User: How can a nanobody grip a site where greasy side chains sit among charged ones, on a helix and its neighbouring loops?
The target is a Rid family hydrolase from Mycobacteriales: MFSNARVVGDQFFLSGMHAGGPDGIVGGADPYRQAVEAFRRVRVLTEACGATVADIVVLRIYLTDIADKAAVGRARSEVFTGAAPCSTLVEVSGLVDPGLTVEIEAQGVAHGVRAAGQNIPF
The starting nanobody is: QVQLQESGGGLVQAGGSLRLSCKASGIIFSEALMTWYRQAPGKERELVALIATDGLTRTVDSVKGRFTISRDNVQNTVYLEMNNLKPEDTAVYYCNALIVSTREDYWGQGTQVTVSS

Advisor: It has to cover nonpolar surface while leaving charges with partners or water. Every binding outcome here is inferred from computed structures, and nothing is measured. Numbering is sequential along each chain, not by an antibody scheme. Each candidate mutates the baseline, the best binder so far.

User: In the binder's CDR3 loop, Leu98 touches target Leu45, and Val100 touches target Phe122. Is leucine 98 to phenylalanine with valine 100 to proline a gain, a loss or neutral?

Advisor: A large predicted loss. No reliable bound arrangement emerges, and neither mutation can be blamed separately.

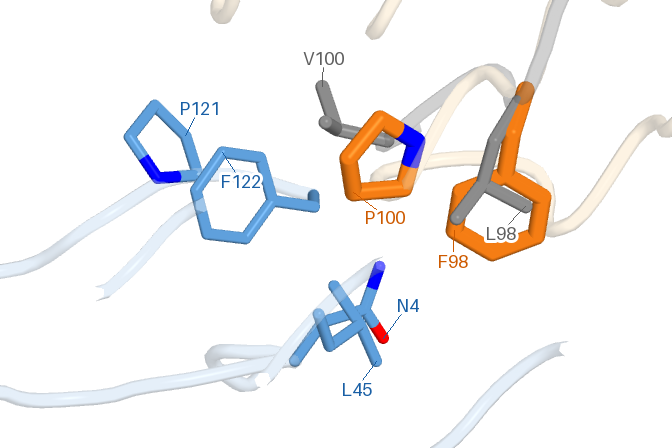
Leucine 98 to phenylalanine and valine 100 to proline, overlaid on the earlier pose, with old side chains gray, new ones orange, and target residues including Leu45 and Phe122 blue. The close-ups each come from a single predicted structure, whose polar contacts are dashed; a bond that most other predictions lack is treated as absent in the text.

User: In CDR1, Leu33 rests against target Ala48 and Phe122. Is leucine 33 to valine likely to hurt?

Advisor: No, it is predicted to help. Val33 meets target Val44 and Ala48, and binder Ala52 also reaches Ala48, though some other contacts lapse. The smaller side chain may let the helix settle differently. Val33 joins the baseline.

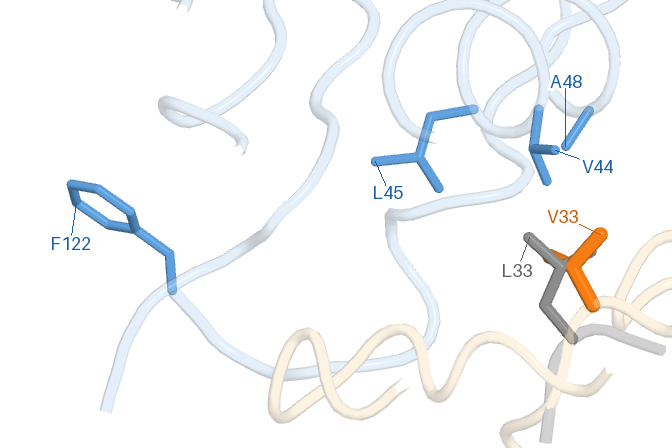
Leucine 33 to valine, beside target Val44 and Ala48.

User: Leu98 now touches target Val44 and Leu45. Would leucine 98 to phenylalanine alone tighten or loosen the grip?

Advisor: Loosen it greatly, in the prediction. There is no convincing pose, so perhaps this baseline cannot accommodate the ring.

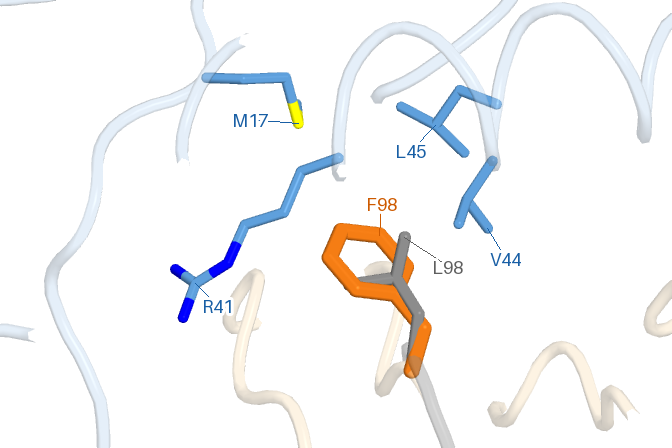
Leucine 98 to phenylalanine, near target Met17, Val44 and Leu45.

User: Val100 makes a backbone hydrogen bond to target Asn4. True or false: valine 100 to proline would outperform the baseline.

Advisor: False, it is expected to underperform. Proline keeps that bond and adds contact with target Leu45 and Phe122, while binder Leu50 loses target Val44. These contacts do not clearly explain the decline.

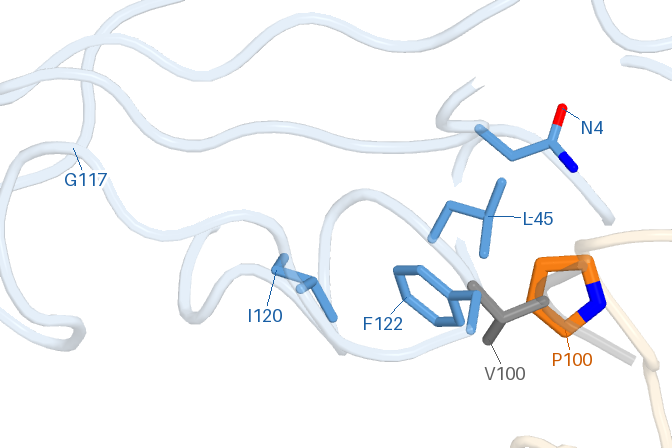
Valine 100 to proline, near target Asn4, Leu45 and Phe122.

User: In CDR2, Arg58 forms a salt bridge with target Glu47 and hydrogen bonds to the backbone of Gly50 and Ala51. How does arginine 58 to tyrosine affect the bound state?

Advisor: The modelled bound state is strongly destabilised, leaving no dependable pose. Tyrosine lacks the positive charge and probably cannot replace that network.

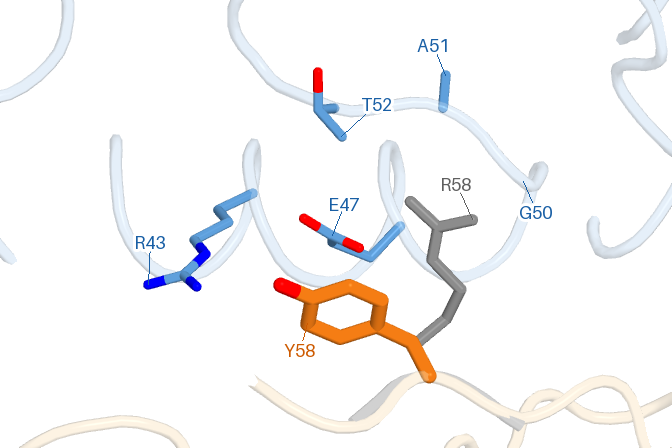
Arginine 58 to tyrosine, overlaid on the earlier pose by target Glu47, Gly50 and Ala51.

User: Val100 bonds to target Asn4, which binder Thr102 only grazes. Is valine 100 to proline with threonine 102 to arginine a gain, a loss or neutral?

Advisor: A predicted gain, and both are carried forward. Pro100 keeps the bond and lies against target Asn4 and Phe122, while binder Glu104 gains target Pro22. Since proline alone fares worse, Arg102 appears to make the difference, though it has no steady target contact to explain why.

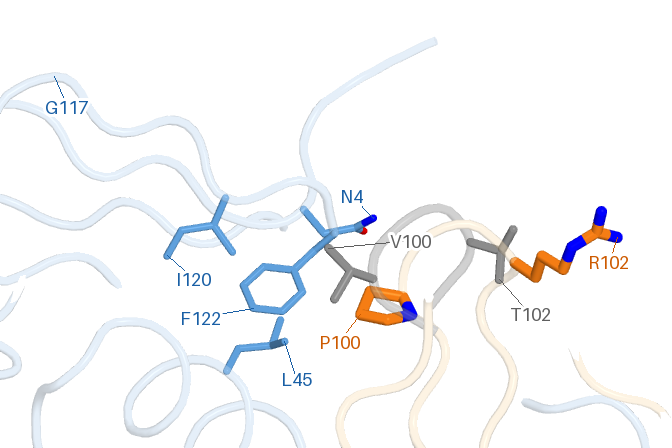
Valine 100 to proline and threonine 102 to arginine, with target Asn4 and Phe122.

User: Leu98 still touches target Val44 and Leu45. Is leucine 98 to phenylalanine likely to hurt this baseline?

Advisor: No, here it is predicted to help, and it is kept. The ring retains both contacts and reaches target Met17 and Arg41. The same mutation fares badly in earlier backgrounds, so Val33, Pro100 and Arg102 together may position the loop to receive it.

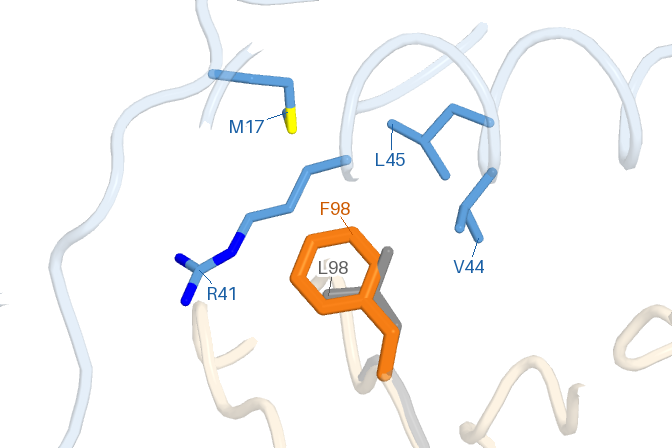
Leucine 98 to phenylalanine, among target Met17, Arg41, Val44 and Leu45.

User: Pro100 now contacts target Asn4, Leu45 and Phe122. Would proline 100 to leucine tighten or loosen the grip?

Advisor: The predicted grip loosens sharply. Leucine keeps the backbone bond and Leu45 but no longer nestles against Asn4 or Phe122. Proline's restricted backbone may also help shape this version of the loop.

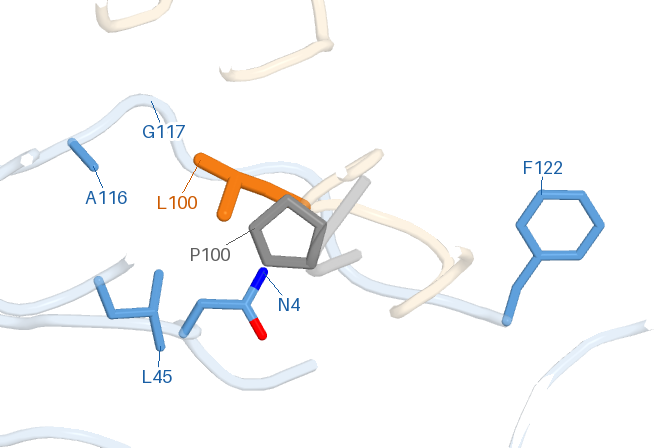
Proline 100 to leucine, near target Asn4, Leu45 and Phe122.

User: Ser101 only brushes target Asn4 and Phe122. True or false: the serine 101 to leucine candidate would outperform the baseline.

Advisor: False, it is predicted to fall far short. Leucine does lean on Phe122, so the contacts leave this loss unexplained.

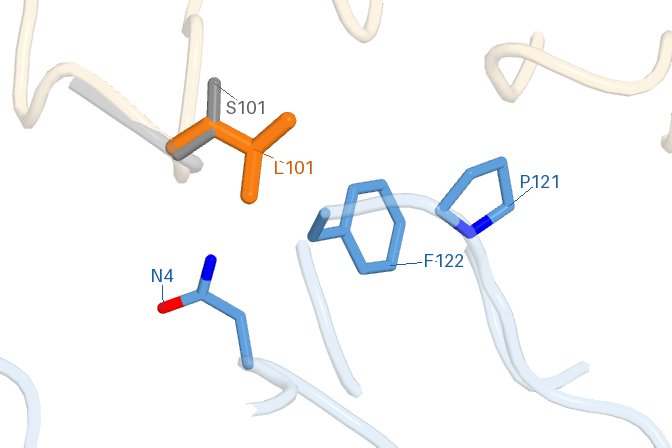
Serine 101 to leucine, beside target Asn4, Pro121 and Phe122.

User: Near that lightly engaged serine, binder Arg103 hydrogen bonds to target Asn4 and the Gly16 backbone. How does serine 101 to asparagine with arginine 103 to serine affect the bound state?

Advisor: It is greatly destabilised in the prediction. Asn101 bonds to target Asn4 and touches Phe122, but Ser103 only skims the surface. Losing arginine's long reach is a plausible cause, though the mutations are not separated.

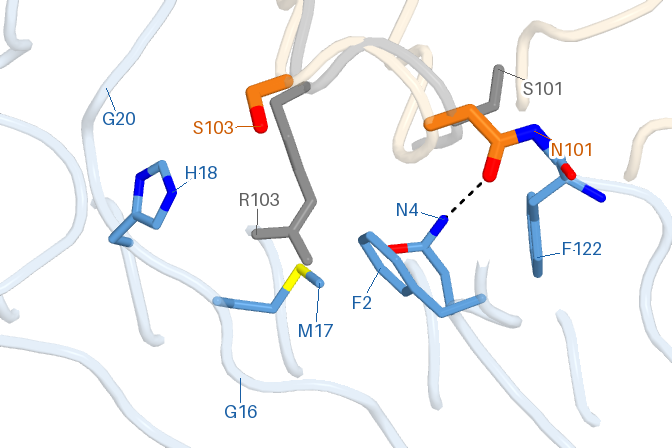
Serine 101 to asparagine and arginine 103 to serine, with target Asn4, Gly16 and Phe122.

User: Phe98 covers the patch around target Val44, and binder Asp105 pairs with target Arg40 near Glu37. Is phenylalanine 98 to methionine with aspartate 105 to histidine a gain, a loss or neutral?

Advisor: A large computed loss. The binder adopts a different pose, with Met98 on target Gly50 and His105 lacking a stable partner. Removing ring and salt bridge together may unseat CDR3.

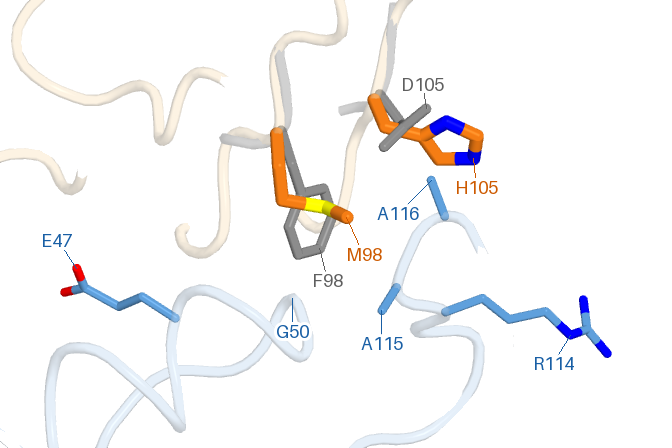
Phenylalanine 98 to methionine and aspartate 105 to histidine, with the old binder overlaid on the new pose near target Glu47, Gly50 and Arg114.

User: In CDR2, Ala52 sits against target Ala48. Is alanine 52 to leucine likely to hurt?

Advisor: Yes, predicted binding suffers badly, and no trustworthy pose remains. There is probably too little room for leucine against the helix.

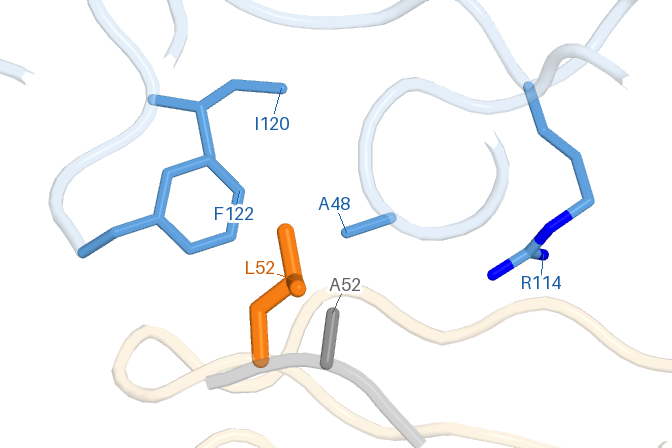
Alanine 52 to leucine, near target Ala48 and Arg114.

User: Leu56, also in CDR2, touches target Arg114. Would leucine 56 to phenylalanine tighten or loosen the grip?

Advisor: Likely neither, by the prediction. The ring keeps Arg114 and adds target Ala48 and Gly50, while binder Ala52 loses Ala48, perhaps an even trade. The baseline keeps leucine.

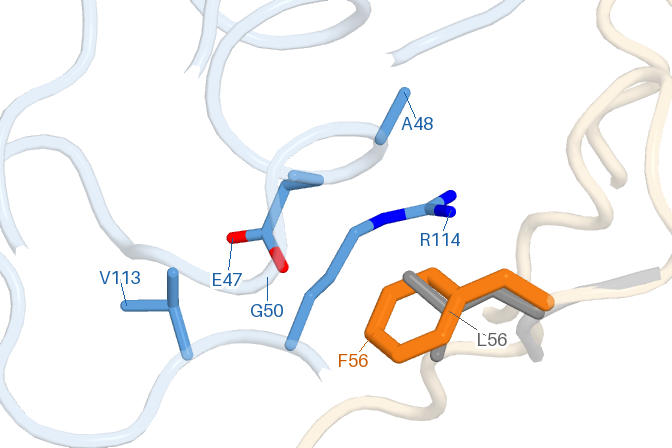
Leucine 56 to phenylalanine, beside target Ala48, Gly50 and Arg114.

User: Arg58 still holds target Glu47 and the Ala51 backbone. True or false: arginine 58 to asparagine would outperform the baseline.

Advisor: False, it is expected to do far worse. The pose shifts, and Asn58 meets target Phe122 instead. A short, neutral side chain presumably cannot maintain the anchor.

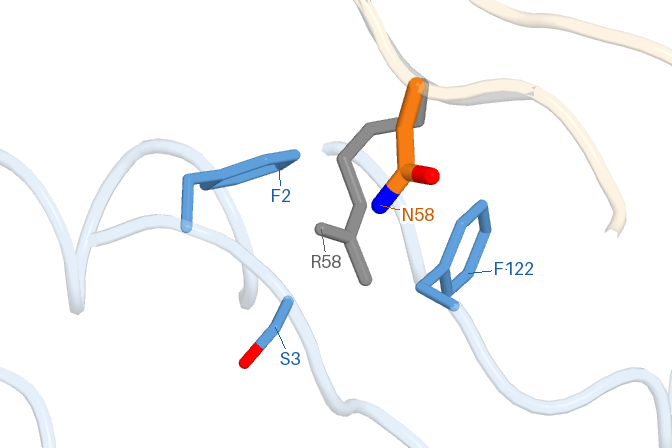
Arginine 58 to asparagine, with the old binder overlaid on the new pose near target Phe2 and Phe122.

User: Given those Arg58 bonds, and Ser101's faint touch on target Asn4 and Phe122, how does arginine 58 to lysine with serine 101 to alanine affect the bound state?

Advisor: The computed bound state is heavily destabilised. Lys58 touches target Glu47 and Gly50 without the salt bridge or backbone bond, and Ala101 makes no lasting contact. Arginine's branched, hydrogen-bonding tip may matter beyond its charge, although Ala101 could share the blame.

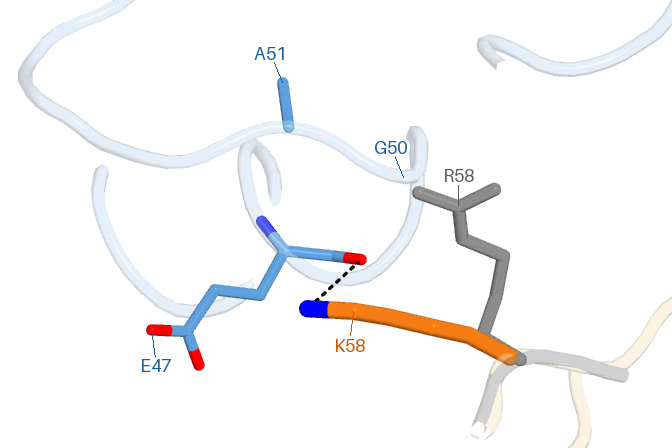
Arginine 58 to lysine, with the old binder overlaid on the new pose by target Glu47, Gly50 and Ala51.

User: Leu56 rests on target Arg114, and Asn96 in CDR3 hardly reaches target Arg40. Is leucine 56 to tryptophan with asparagine 96 to glutamate a gain, a loss or neutral?

Advisor: A large predicted loss, without a credible pose. Tryptophan may be too bulky, or glutamate may bury a charge, but this candidate cannot distinguish the two.

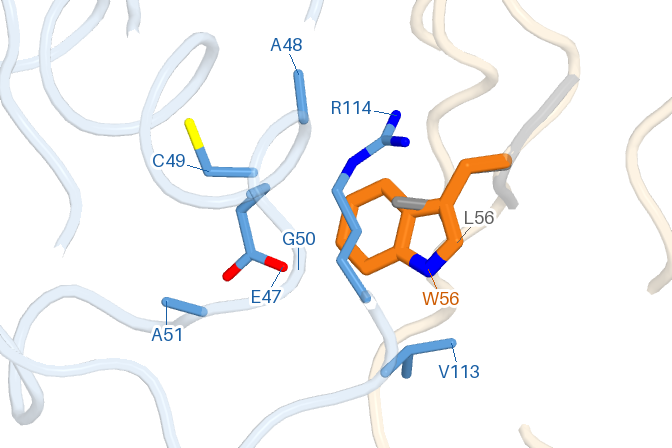
Leucine 56 to tryptophan, overlaid on the earlier pose near target Ala48, Gly50 and Arg114.

User: Which design comes out best overall?

Advisor: The one carrying Val33, Phe98, Pro100 and Arg102, which has a confidently modelled interface and far better predicted binding than the start.
Its sequence is: QVQLQESGGGLVQAGGSLRLSCKASGIIFSEAVMTWYRQAPGKERELVALIATDGLTRTVDSVKGRFTISRDNVQNTVYLEMNNLKPEDTAVYYCNAFIPSRREDYWGQGTQVTVSS

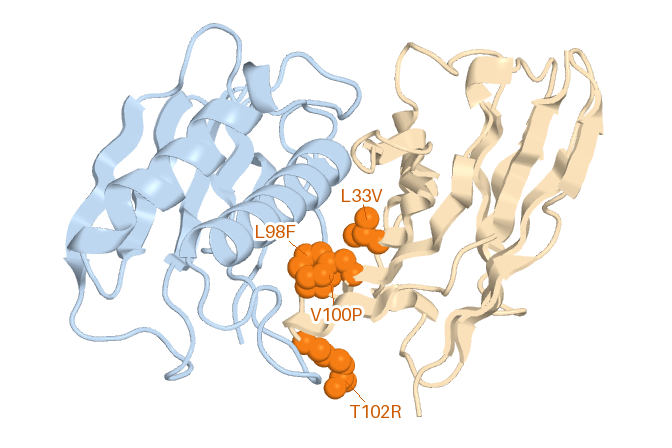
The whole final complex, with the target pale blue, the binder pale orange and the mutated side chains as orange spheres.

User: What does this target want from a binder?

Advisor: The predictions favor a fitted nonpolar centre: compact Val33 and Ala52 against target Ala48, Leu50 on the same helix, and Phe98 over target Met17, Val44 and Leu45. That ring helps only in the background containing Val33, Pro100 and Arg102.

Around the centre, they favor matched polar partners: binder Arg58 with target Glu47, binder Arg103 with target Asn4 and Gly16, and binder Asp54 and Asp105 with target Arg114 and Arg40, respectively. Of these, only Arg58 is mutated on its own.

Binder position 56 accepts leucine or phenylalanine. The predictions argue against replacing Arg58, putting leucine at 52, 100 or 101, and assuming that extra contacts mean a better design.